The starting design is a 76-residue helical minibinder modelled against bacterial shikimate kinase. Its fourth helix supplies most of the interface, with support from the second and fifth. Every structure and binding effect here is computed, not measured.

Target: MRCKKVFLVGFMCSGKTTVGKSLAKTMGWNFVDVDQEVERSEGMTIEKIFSLKGEEYFRRREWQTLMEISKGEGIVISTGGGLGASPEAMEWMKERGLVVWLKVSFDTFLKRCGEDPKRPLLKRSTEEILRLFEDRSKVYSTAHLTLEGEKDCEVLVKDIMEACNGY

Starting design: SMSRREFRRALREAERAAERGDSARFFSIIFRIIASGAFHRRHGISPRAARARAEYALETLDGDPERILRFFRTLE

Binder E59, on the fourth helix, lies against target G81 and forms a salt bridge with target R136. Could you check whether E59L gives the target a stronger predicted partner than the starting design? No, a weaker one. The variant cannot be placed reliably, plausibly because leucine has no charge to pair with the arginine. The starting design remains the incumbent, the best design so far.

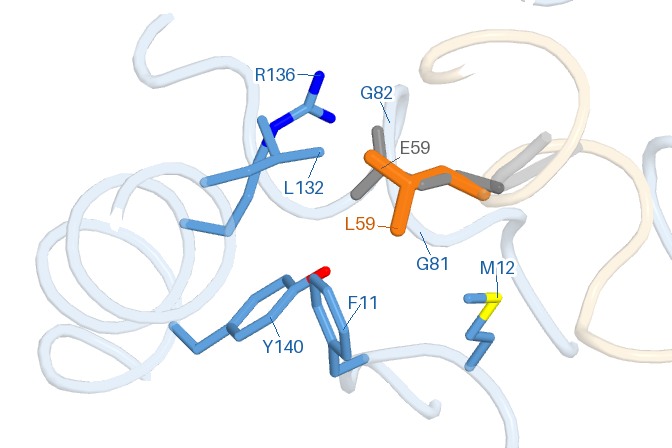
E59L near target G81 and R136, with the old side chain gray, the new one orange and target residues blue. Each close-up shows one of several predicted models, with close polar atoms joined by dashes; the description keeps to bonds found in a majority of the models.

Binder T60 touches target D35, I46 and F58. What is your best estimate: does T60S strengthen, weaken or preserve binding? It strengthens it greatly, by this prediction, and the variant becomes the incumbent. Serine keeps F58, gives up I46 and hydrogen-bonds to D35, while binder R53 gains contact with target F50. Shedding threonine's methyl group may let the hydroxyl turn toward the carboxylate.

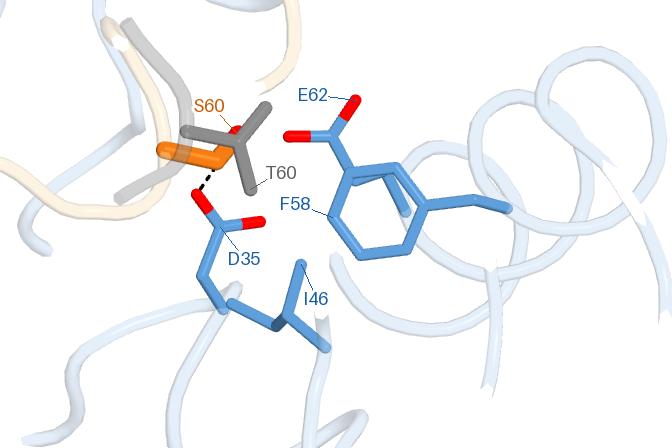
T60S among target D35, I46 and F58.

Binder E55 rests on target L132, close to the like charge of target E128. Does E55D weaken or strengthen predicted binding? It weakens it. Aspartate keeps L132 and escapes the nearby charge; elsewhere, binder R32 reaches target L122, but binder F31 loses target F109. That loss, or aspartate's poorer fit in a helix, may outweigh the relief.

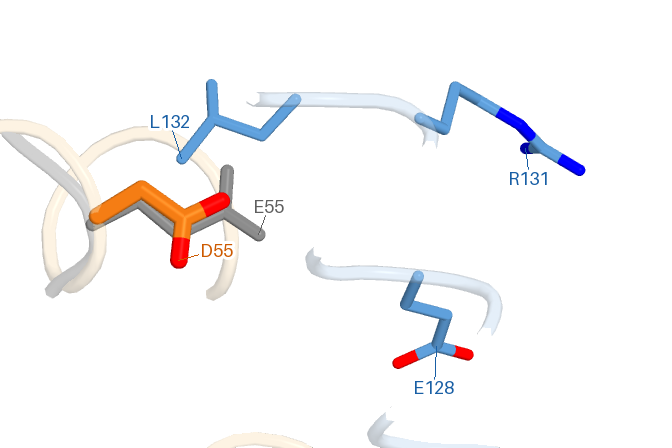
Binder E55D beside target E128, R131 and L132.

Binder E55 touches target L132, while on the fifth helix R67 bridges to target E39 and E47, and F71 meets target F50. Would E55L, R67M and F71M make a stronger predicted partner than the incumbent? No, a far weaker one, with no dependable pose. Methionine cannot keep R67's salt bridges, a plausible cost, though the replacements cannot be judged separately.

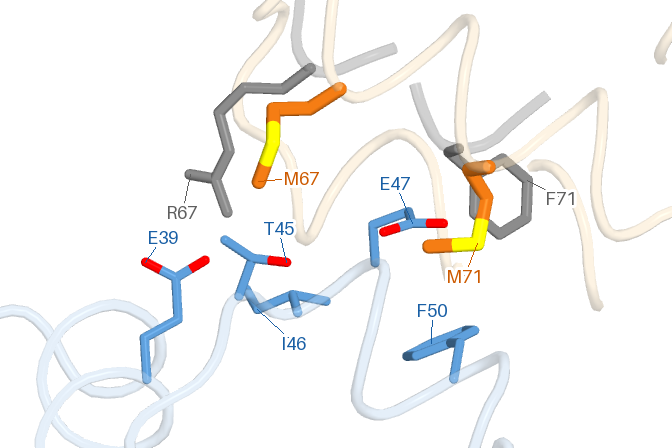
R67M and F71M near target E39, E47 and F50.

On the binder's second helix, F27 covers target C113 and G114, and F31 touches target F109, G114, S125 and I129. Binder E59 pairs with target R136. Would you estimate that F27L, F31P and E59R strengthen, weaken or preserve binding? They weaken it sharply, by this prediction, and the placement becomes uncertain. Proline may disrupt the helix, and the new arginine would probably repel R136.

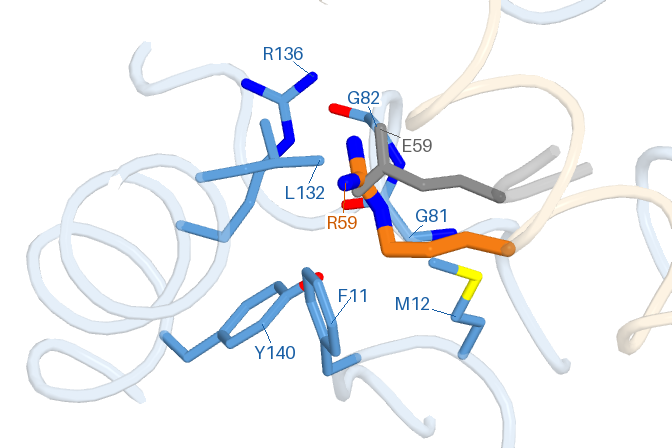
E59R near target G81 and R136, with the variant laid onto the earlier design's pose.

Binder R53 touches target F50 and forms a salt bridge with target E55. The binder's own E55 meets target L132, and its F71 meets F50. Do R53S, E55Q and F71M weaken or strengthen modelled binding? They weaken it. Serine hydrogen-bonds to target E55, glutamine keeps L132, and methionine touches target E47. Both positions 53 and 71 lose F50, so leaving that ring less covered may be the cost.

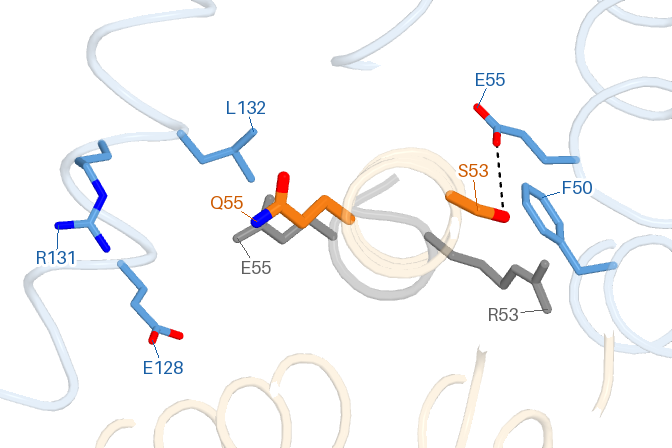
Binder R53S and E55Q near target F50, E55 and L132.

Binder F27 lays its ring across target C113 and G114. Can you check whether F27Q gives the target a stronger predicted partner? No, a weaker one. Glutamine keeps only C113, and the binder shifts. Its F31, A35 and A52 gain contacts with target C113, S125 and E55, respectively, but its Y56 loses target R59 and E62, including the hydrogen bond to E62. The ring at position 27 seems to help hold the fourth helix in register.

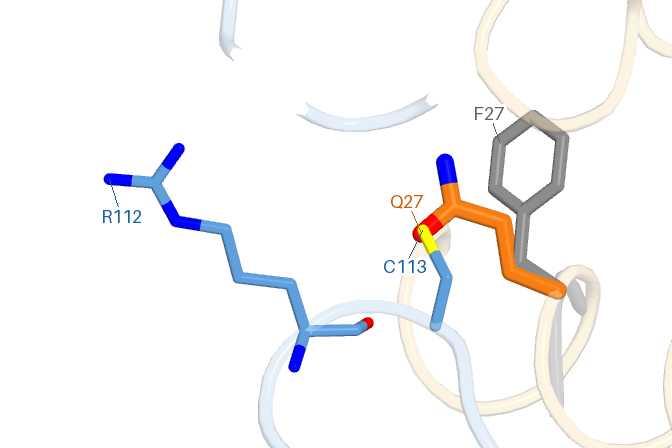
F27Q beside target R112 and C113, with the old binder laid onto the new pose.

Binder Y56 nestles among target F58, R59, E62 and G82, hydrogen-bonding to E62 and the backbone of target L83. Binder F27 covers target C113 and G114, and binder A35 touches target S125. What would you estimate F27I, A35L and Y56H do to binding? They weaken it greatly, in this computation, leaving no trustworthy pose. Histidine is probably too short to reproduce tyrosine's hydrogen bonds, though the other replacements may contribute.

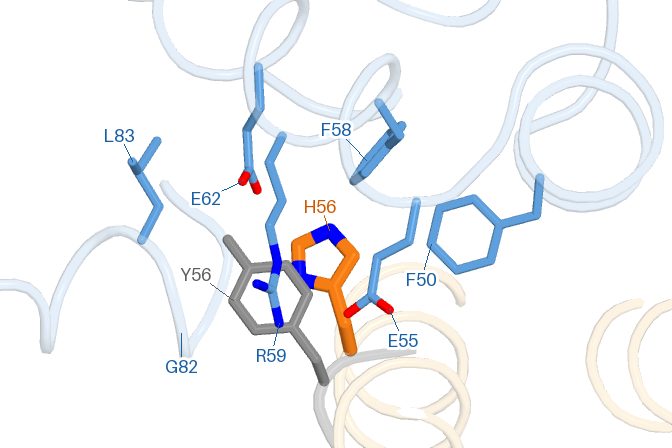
Y56H among target F58, R59, E62, G82 and L83.

Binder H43, on the third helix, and P47, on the fourth, make no lasting target contact, while R53 touches target F50 and pairs with target E55. Do H43Q, P47R and R53E weaken or strengthen predicted binding? They strengthen it, and all three are carried forward. Q43 and R47 still lack steady contacts. E53 touches the same target residues, now with a like charge beside E55, and binder F71 gains target E47. These contacts do not readily explain the gain; replacing proline might steady the helix.

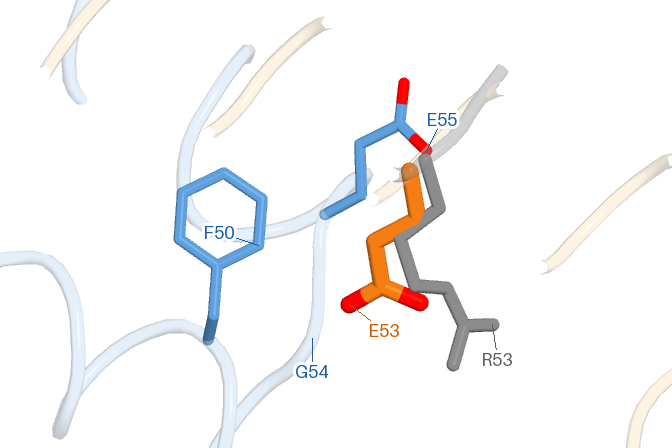
R53E beside target F50, G54 and E55.

Binder F27 sits on target C113 and G114, binder Y56 hydrogen-bonds to target E62 and L83, and binder L61 leans on target I46. Would F27I, Y56R and L61I give a stronger predicted partner than the incumbent? No, a much weaker one, whose position is unresolved. Flexible arginine may be a poor substitute for tyrosine's ring and hydroxyl, but its effect is not isolated.

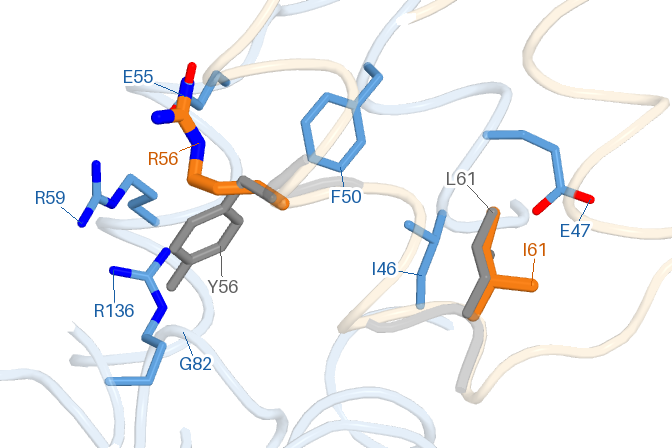
Y56R and L61I near target I46, R59 and G82, with the variant laid onto the earlier design's pose.

Binder A10 and I33, on the first and second helices, have no persistent target contact, whereas R70, on the fifth, forms a salt bridge with target E47. By your estimate, do A10L, I33L and R70A strengthen, weaken or preserve binding? They strengthen it, by this prediction, making a new incumbent. Alanine still touches E47 without the bridge, and neither leucine engages the target steadily. The contacts offer no clear reason, though better packing within the binder is possible.

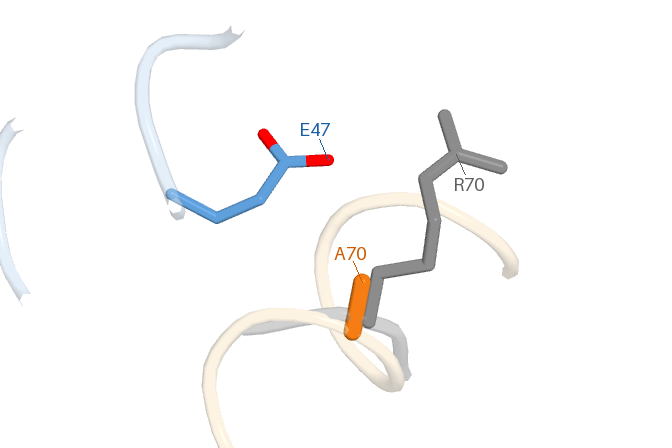
R70A beside target E47.

Binder F27 meets target C113 and G114, binder A57 touches target F50, and binder E59 lies by target G81 and L132 while pairing with R136. Do F27Y, A57L and E59F weaken or strengthen computed binding? They weaken it severely, and no reliable arrangement emerges. Every replacement adds bulk and one removes the salt bridge, so crowding and lost charge pairing are both candidates.

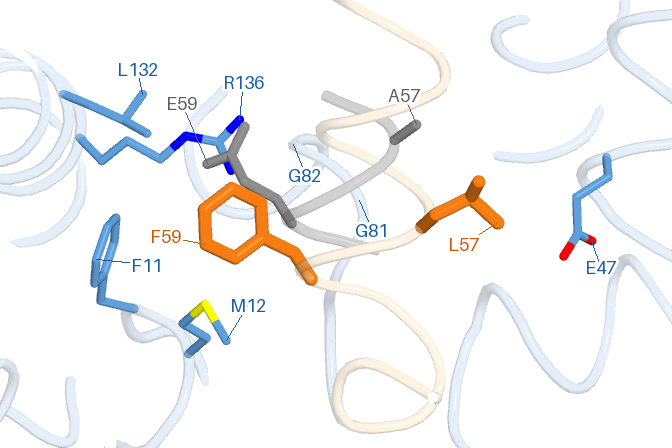
E59F and A57L near target M12, E47, G81 and R136.

Binder R32 and R51 only graze target S125 and E128, respectively, while binder Y56 holds its hydrogen bonds to target E62 and L83. Could you work out whether R32L, R51I and Y56I make a stronger predicted partner? No, a far weaker one that cannot be placed with confidence. Losing tyrosine is the likeliest cause, since isoleucine's side chain cannot hydrogen-bond, but the arginines may matter too.

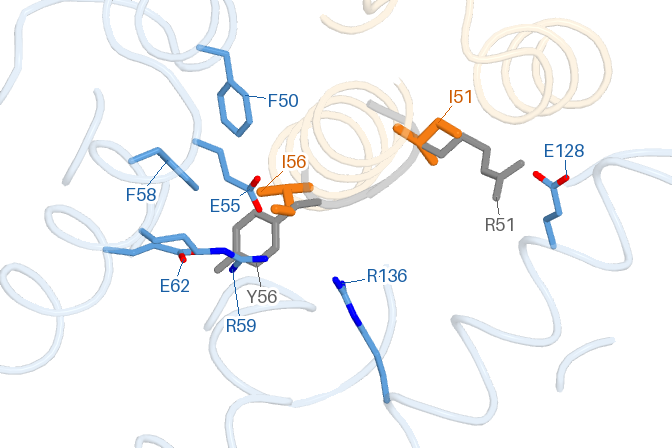
Y56I and R51I near target F58, E62 and E128.

Binder E59 still touches target G81 and L132 and bridges to target R136. What is your estimate for E59M alone: stronger, weaker or preserved binding? Far weaker, by this prediction. Methionine settles against target F11, M12 and G81, without the salt bridge. Binder R32 gains target L122, but binder S28 loses its hydrogen bond to target K123 and binder F31 leaves target S125. As with leucine, a nonpolar side chain apparently cannot replace the charge pair.

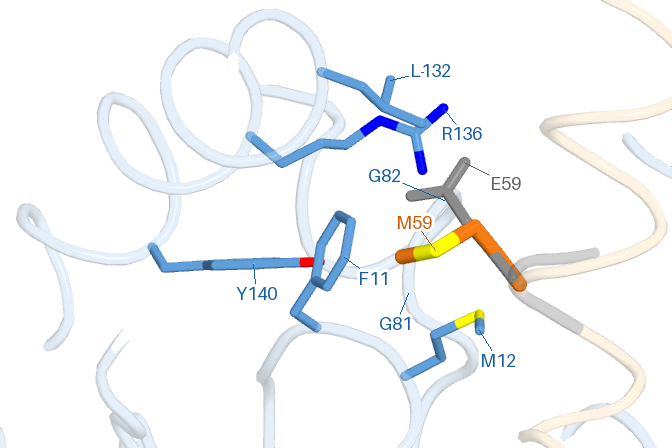
E59M among target F11, M12, G81 and R136.

Binder R32 brushes target S125, binder A35 rests against it, and binder E53 touches target F50 and E55. Do R32K, A35M and E53A weaken or strengthen predicted binding? They weaken it greatly, with the pose too uncertain to read. Methionine may crowd S125, or alanine may cover too little of F50; this variant cannot distinguish the two.

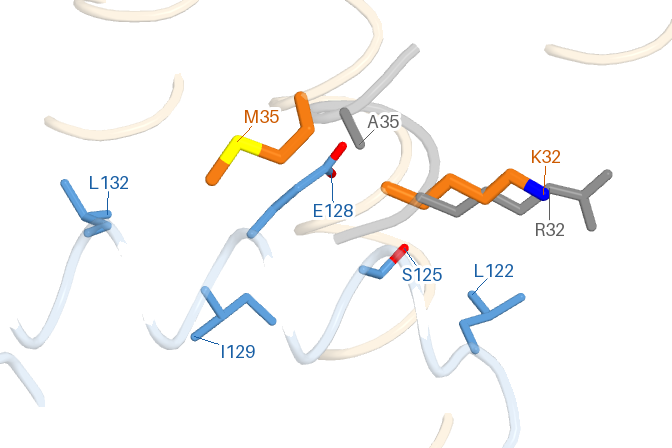
A35M and R32K near target L122, S125 and I129.

The best design overall carries A10L, I33L, H43Q, P47R, R53E, T60S and R70A. It has a confidently modelled interface and is predicted to bind far better than the start.

Final design: SMSRREFRRLLREAERAAERGDSARFFSIIFRLIASGAFHRRQGISRRAARAEAEYALESLDGDPERILAFFRTLE

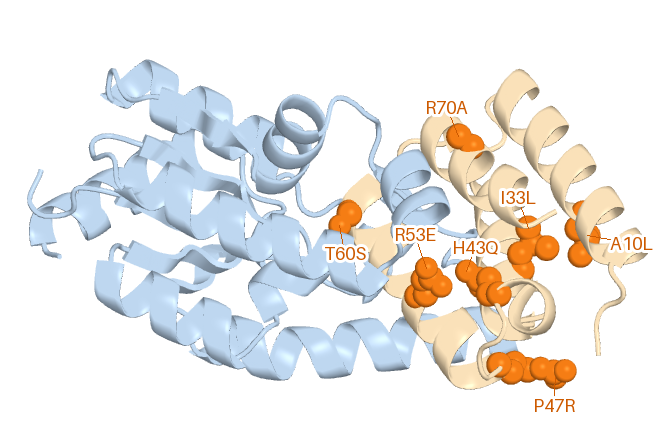
The final complex, with the target pale blue, the binder pale orange and side chains that differ from the start as orange spheres.

Against this target, the predictions favor a fourth helix with well-placed polar groups. Binder position 59 wants glutamate opposite target R136, and position 60 prefers serine to threonine beside target D35, the only gain traced to a single replacement. Tyrosine at binder position 56 reaches target E62 and the L83 backbone; every variant lacking it fares far worse, although each carries other replacements too.

Around that core, the favored design keeps binder F27 over target C113 and G114, binder F31 by target F109 and I129, binder F71 on target F50, and binder R67 paired with target E39 and E47. Of these, only F27 is tested alone. Binder position 55 prefers glutamate to aspartate, while the salt bridges from positions 53 and 70 appear dispensable in the combinations that improve. The predictions argue against trading the charge at 59 for nonpolar contact or the ring at 27 for glutamine and, more tentatively, against proline within the second helix or bulky side chains in place of binder A35 and A57.